The starting design is a 68-residue minibinder that lays two helices against a largely helical face of the ribonuclease VapC from Glycomyces.

Target sequence: MIVVDASAMVFALAHDDDLGDQARSALSMHQEWIAPTHLTAELTHSLRGMVLGGKVEPDRAEWALREYFDLGVDLIAPDFDAVDRAWKLRHSLSAYDALYVAVAERHGLPLLTADARMEASGAAKCEFVVVRPSPTA

Starting binder sequence: MTKEEKKEIKRILIKIVWRIFAEALEIIREIAEKNGNPEEFEEEAEKARKLFRETLKEIREEFFKEDD

This is the structural model for those sequences.
Amino acid sequence: MIVVDASAMVFALAHDDDLGDQARSALSMHQEWIAPTHLTAELTHSLRGMVLGGKVEPDRAEWALREYFDLGVDLIAPDFDAVDRAWKLRHSLSAYDALYVAVAERHGLPLLTADARMEASGAAKCEFVVVRPSPTA
Amino acid sequence: MTKEEKKEIKRILIKIVWRIFAEALEIIREIAEKNGNPEEFEEEAEKARKLFRETLKEIREEFFKEDD
């Protein structure tokens, strides 16, 4: 099991390049995926921005949204303990990012992200899997 | 077969397709590296990505069709 954030999911569903391939590979190595409930909103918002910015065709974004739901990510509503932990991280991470960390810490699971700054912050007590370019590139 | 059982089978098939695609890309990468031809990798990888997306769409359409 692994916790997945919006950055990794966007690469896995919407990028036809090496980083997209690495995100898809990282997801495929796990049987179950977990996230806080705001993942759905962040993914939708990111895909919207990519479409309006001309980076992704509308039909591709629609495909990505449908596949996201078909994947069956286990969405967890944060409780106060998760929010309290995210609040304590407020100097290092945004609330959205900190809630992914809080879920990963609570469950003793790694966090899959395409944003290396989350690991680099040094504030999290979970392990990270960071989407990186292929070493043979 | 119940609606919940169909949904679970669909999830299993989707996970299998994701895994097969990741392995296929690794094989394509190894062949291109052995041949010293990075342009060959990108050509074949794009074919595999397209097939991956089409296969997932076909799985979704097949299970949607059975719900009708």

On the binder's first helix, W18 nestles among target A12, L13, R24, L27 and L71, while K10, K15 and R29 form salt bridges with target D70, E32 and D18, respectively. On the second, binder R49 pairs with target D21, binder R53 with target D16, and binder R60 with target E67 and D70. All structures and effects described here are computed, not measured. Each variant carries one edit to the running best binder, initially the starting design.

In the R53→E variant, predicted recognition of the target is far poorer. The arginine pairs with target D16, lies against target R60 and W63, and makes a backbone hydrogen bond with the latter. Glutamate gains a salt bridge to target R60, but brings a negative charge near D16, and both it and binder L56 lose touch with W63. The repulsion and lost packing probably outweigh the new ion pair.

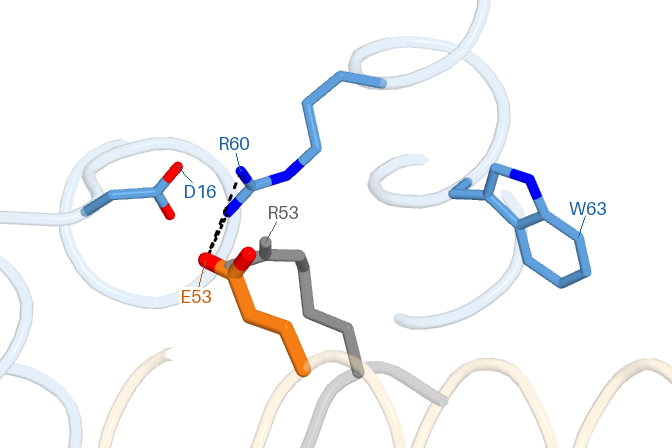
R53→E beside target D16, R60 and W63, with the old side chain gray, the new one orange and target residues blue. These views use one predicted model apiece and draw its polar contacts as dashes; the text goes by what most predictions agree on, which may be fewer bonds.

The I20→V variant looks, in the prediction, like neither a better nor a worse binder than the running best. Neither side chain makes a lasting contact with the target from this first-helix position, so trimming a carbon appears to matter little. Isoleucine stays.

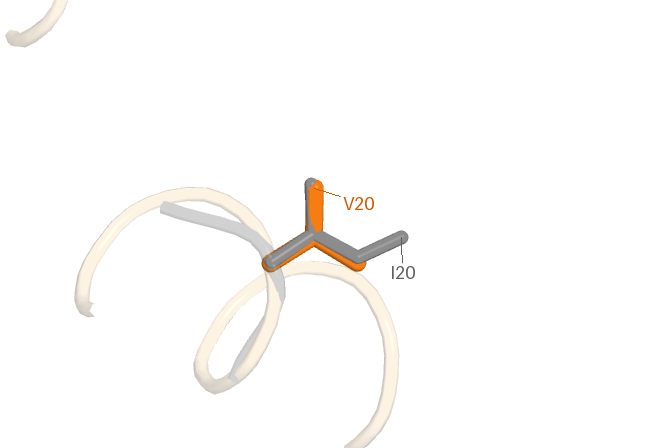
I20→V, with no target residue near enough to be drawn.

R49→M makes predicted binding much weaker. The arginine pairs with target D21 and hydrogen-bonds to the backbone of target D16. Methionine is also long and flexible, but has neither a charge nor a side-chain hydrogen-bond donor to offer this acidic patch. The variant cannot be placed reliably on the target, so this explanation rests on the old contacts alone.

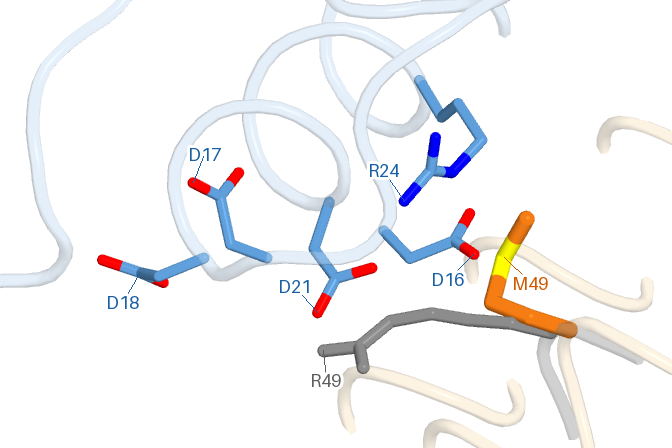
R49→M with target D16, D17, D18, D21 and R24.

In the F64→D variant, modelled recognition is better, and the edit is carried forward in a new running best. The position lies near the end of the second helix, where neither residue engages the target steadily. Exchanging an aromatic ring for a small acid might suit the binder's own surface, but the contacts do not explain the gain.

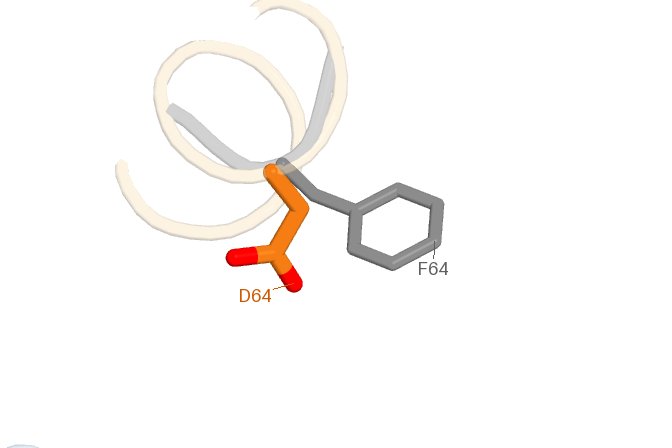
F64→D, with no target residue close enough to show.

The R11→N variant is predicted to be a worse binder than the running best. On the first helix, arginine only grazes target L71 and G72, and asparagine does the same while also brushing D70. Elsewhere, binder K15 loses its salt bridge to target E32, binder F21 leaves target R24, and binder R53 loses its hydrogen bond with target W63. New contacts with target W33 and D17 apparently do not compensate, suggesting an indirect cost.

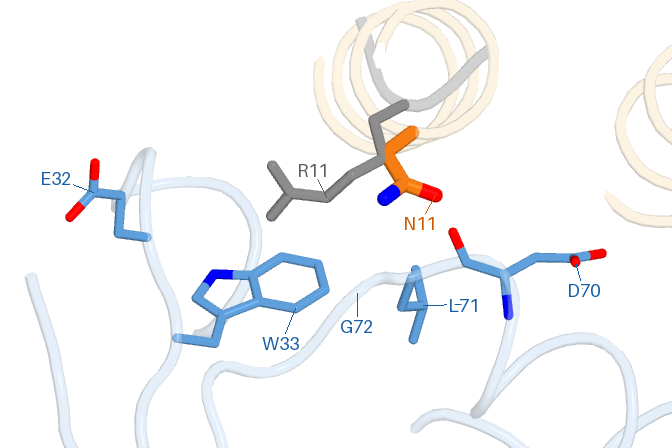
R11→N near target E32, W33, D70, L71 and G72.

R49→K makes computed binding much weaker. Lysine preserves the salt bridge to target D21 and the contact with D16, and even hydrogen-bonds to that residue's backbone, so the local contacts do not account for the drop. Farther away, the binder gains a hydrogen bond to target E67 but loosens at target R24 and W63. Positive charge alone seems insufficient, and arginine's broad, flat guanidinium group may matter.

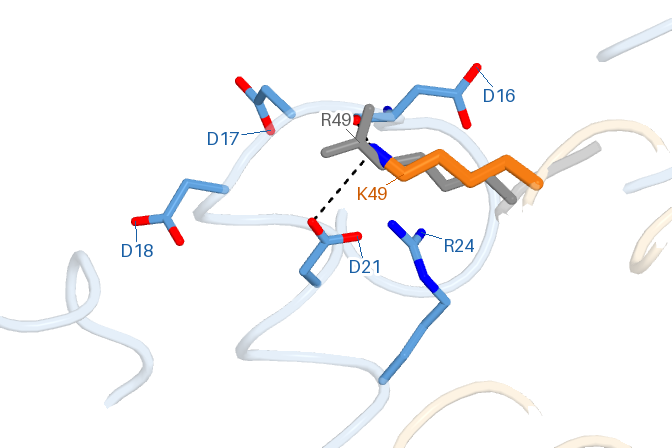
R49→K among target D16, D17, D18, D21 and R24.

In the D67→E variant, recognition is predicted to be intact but no better, so the edit is not kept. Both acids sit at the binder's C-terminal end without holding on to the target. An added contact between binder R49 and target D17 brings no evident benefit.

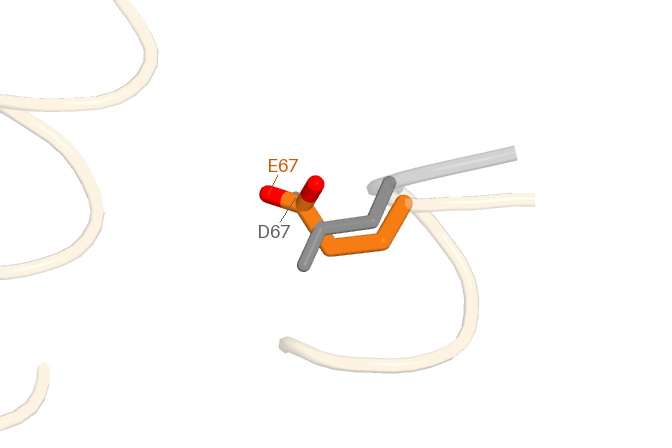
D67→E on the binder, with no target residue within drawing range.

The R49→Q variant looks like a far worse binder than the running best in the prediction. Glutamine still touches target D16 and hydrogen-bonds to its backbone, but the salt bridge to target D21 becomes a hydrogen bond from a neutral amide. That is plausibly a poor substitute for guanidinium beside a cluster of aspartates, although the lysine variant shows that charge cannot be the whole reason.

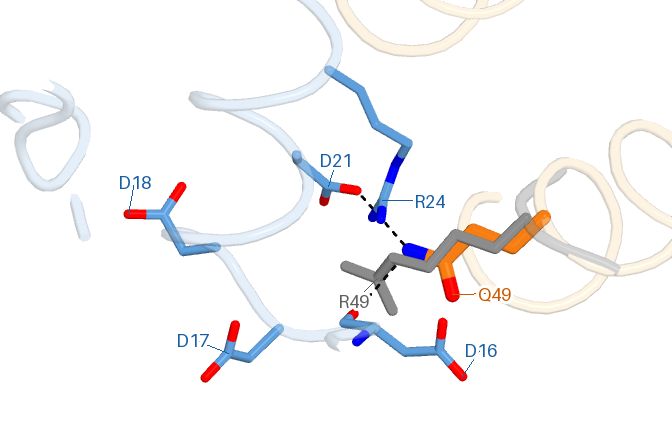
R49→Q facing target D16, D17, D18, D21 and R24.

L25→I makes predicted binding stronger, and it joins F64→D in the running best. Both isomers rest against target D21 from the first helix. With isoleucine, binder R49 comes into contact with target D17, while binder F21 parts from target R24. Branching closer to the backbone may adjust the fit around the acidic patch, though the same D17 contact has already appeared without any gain.

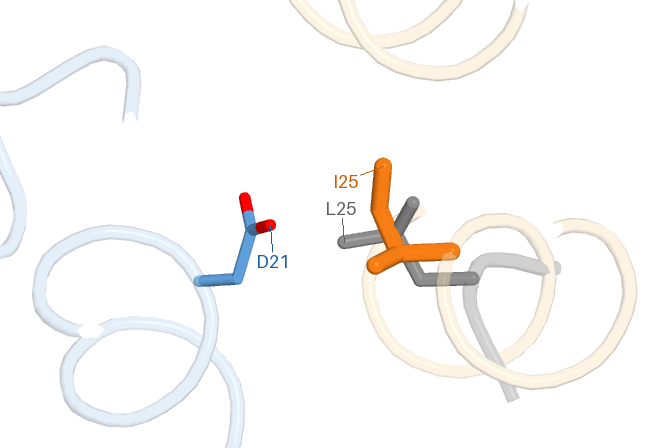
L25→I next to target D21.

In the R53→Y variant, computed recognition is essentially unchanged, and arginine is retained. Tyrosine gives up the salt bridge to target D16 and the hydrogen bond with W63, but still lies against target R60 and W63, without setting a positive charge beside the former. Binder R11 gains hydrogen bonds to the backbone of target L71 and G72, as does binder W18 to target E67. Set beside the glutamate variant, this suggests that the positive charge is dispensable if packing survives and target D16 is not repelled.

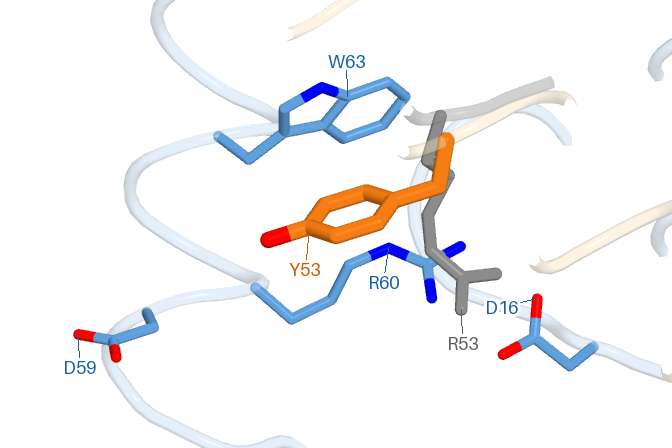
R53→Y with target D16, D59, R60 and W63.

The W18→Y variant is expected to bind far less well than the running best. Tyrosine still reaches target R24 and L71, but no longer covers A12, L13 and L27, and binder R60 loses its salt bridge to target E67. A smaller ring with a polar tip probably cannot fill this mostly hydrophobic site as the indole does.

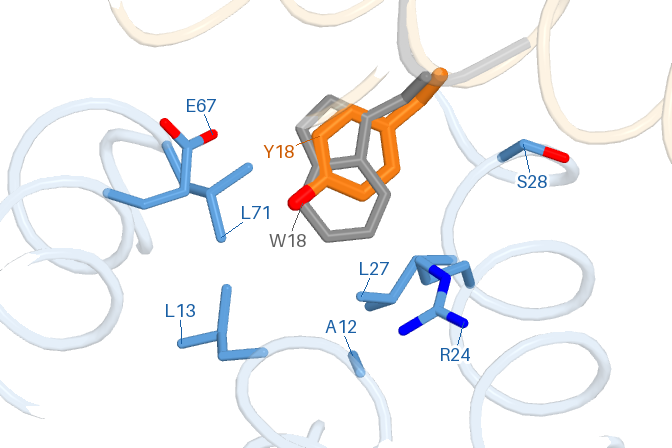
W18→Y amid target A12, L13, R24, L27, S28, E67 and L71.

F41→L makes modelled binding weaker. The second-helix phenylalanine only skims target D21, and leucine has no persistent contact. However, binder E33 loses its hydrogen bond and packing with target T136, and binder R49 slips off target D17. The ring may help position other interface residues by supporting the binder's fold.

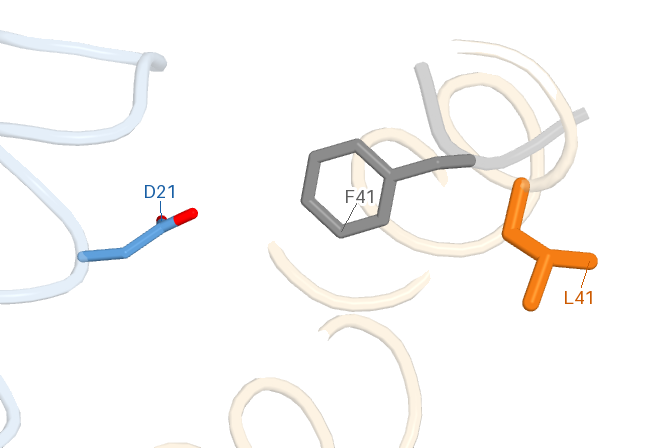
F41→L near target D21.

In the A22→L variant, predicted recognition is far poorer. Alanine sits against target S25, one helical turn from binder W18. Leucine reaches target R24 as well, and W18 gains a hydrogen bond to target E67, but binder K15 and E33 lose their polar links to target E32 and T136. Extra bulk at a point of close approach probably shifts the first helix, at a cost toward both ends.

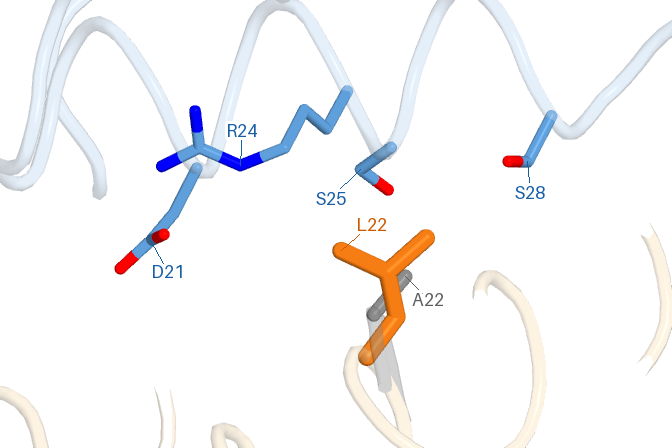
A22→L against target D21, R24, S25 and S28.

The R49→Y variant is computed to be a far worse binder than the running best. Tyrosine touches target D16 and D21 and hydrogen-bonds to the latter, but gives up the salt bridge, the backbone hydrogen bond and the contact with target D17. Binder A22 also separates from target S25. A large side chain with a hydroxyl apparently cannot replace arginine's combination of charge and shape.

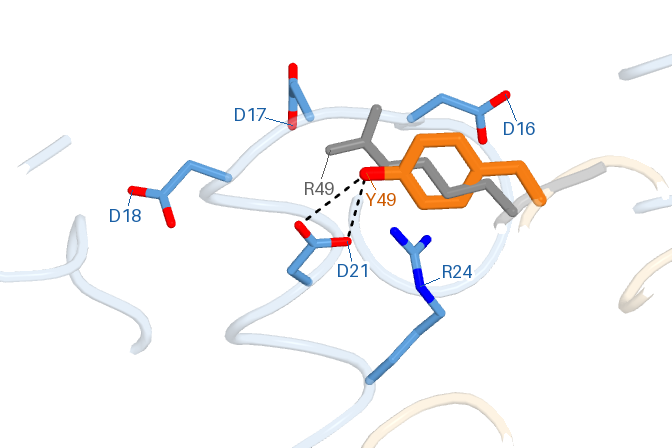
R49→Y beside target D16, D17, D18, D21 and R24.

R29→H makes predicted binding weaker. From late in the first helix, arginine reaches target D18 for a salt bridge and touches target S134. The shorter, mostly neutral histidine hydrogen-bonds to target D21 instead, and binder E26 gains a hydrogen bond to target Q22. These seem not to repay the lost ion pair.

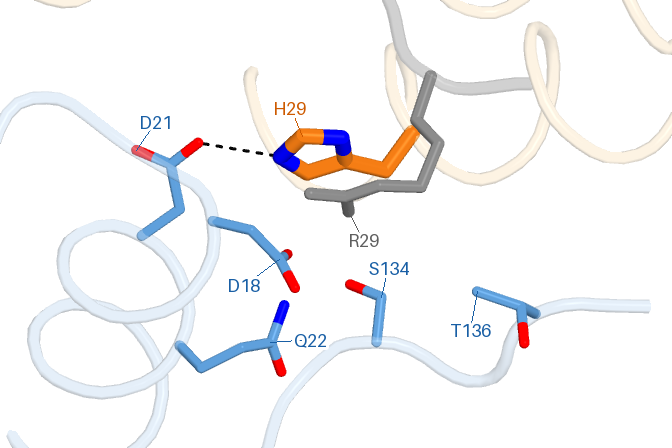
R29→H with target D18, D21, Q22, S134 and T136.

In the R19→G variant, modelled recognition is far poorer. Arginine makes only glancing contact with target S28 and M29, and glycine still brushes S28, so the contacts explain little. Glycine's flexibility disfavors helices, and here it may unsettle the first helix immediately beside binder W18.

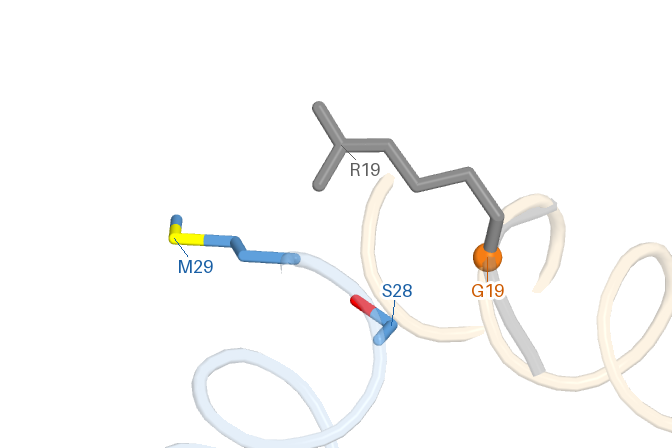
R19→G near target S28 and M29.

The R29→F variant looks, by prediction, like a worse binder than the running best. The ring settles against target A137 in place of D18 and S134. Binder E33 also lets go of target T136, and binder R11 loses a salt bridge to target E32. As with histidine, the likely problem is that a new contact does not replace the charge pairing with target D18.

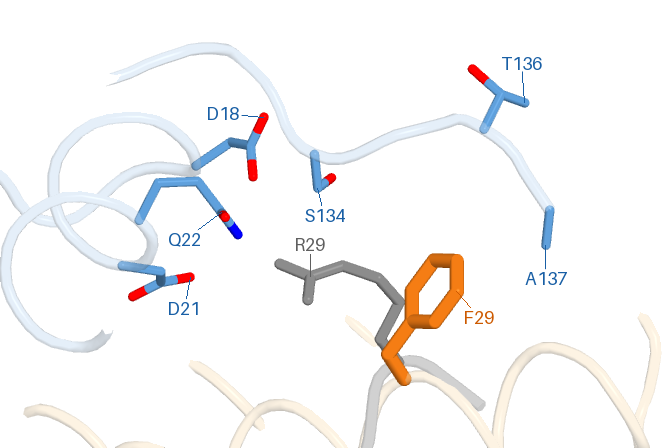
R29→F with target D18, D21, Q22, S134, T136 and A137.

The best design overall carries F64→D and L25→I. It is predicted to bind far better than the starting design, with a confidently modelled interface.

Final binder sequence: MTKEEKKEIKRILIKIVWRIFAEAIEIIREIAEKNGNPEEFEEEAEKARKLFRETLKEIREEFDKEDD

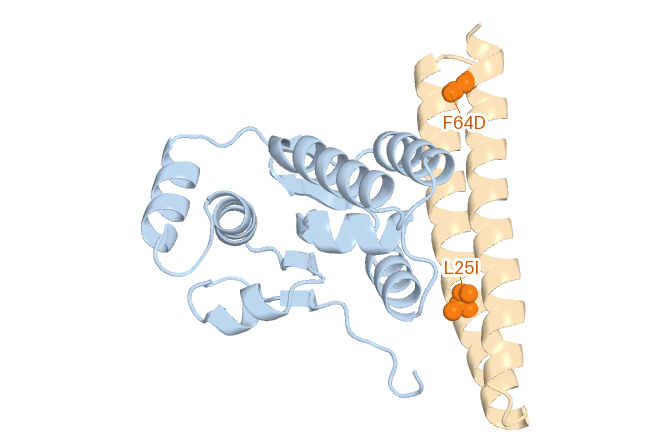
The final complex, with the target pale blue, the binder pale orange and the edited binder side chains I25 and D64 as orange spheres.

For this target, the predictions favor a large aromatic anchor surrounded by long, basic side chains. Binder position 18 is best served by tryptophan, which covers target A12, L13, L27 and L71. Position 49 calls for arginine against target D16, D17 and D21, where methionine, glutamine, tyrosine and even lysine fall far short. Arginine is also preferred at binder position 29, opposite target D18. Position 53 accepts arginine or tyrosine against target W63, but not glutamate. Binder K10, K15 and R60 supply further salt bridges, though no variant tests them directly.

The predictions also favor a small residue at binder position 22, isoleucine over leucine at 25, and aspartate over phenylalanine at 64, away from the interface. They argue against shrinking the anchor, adding bulk opposite target S25, or putting glycine in the middle of the first helix. Slight contact does not make a residue expendable: the replacements tried at binder R11, R19 and F41 all weaken predicted binding.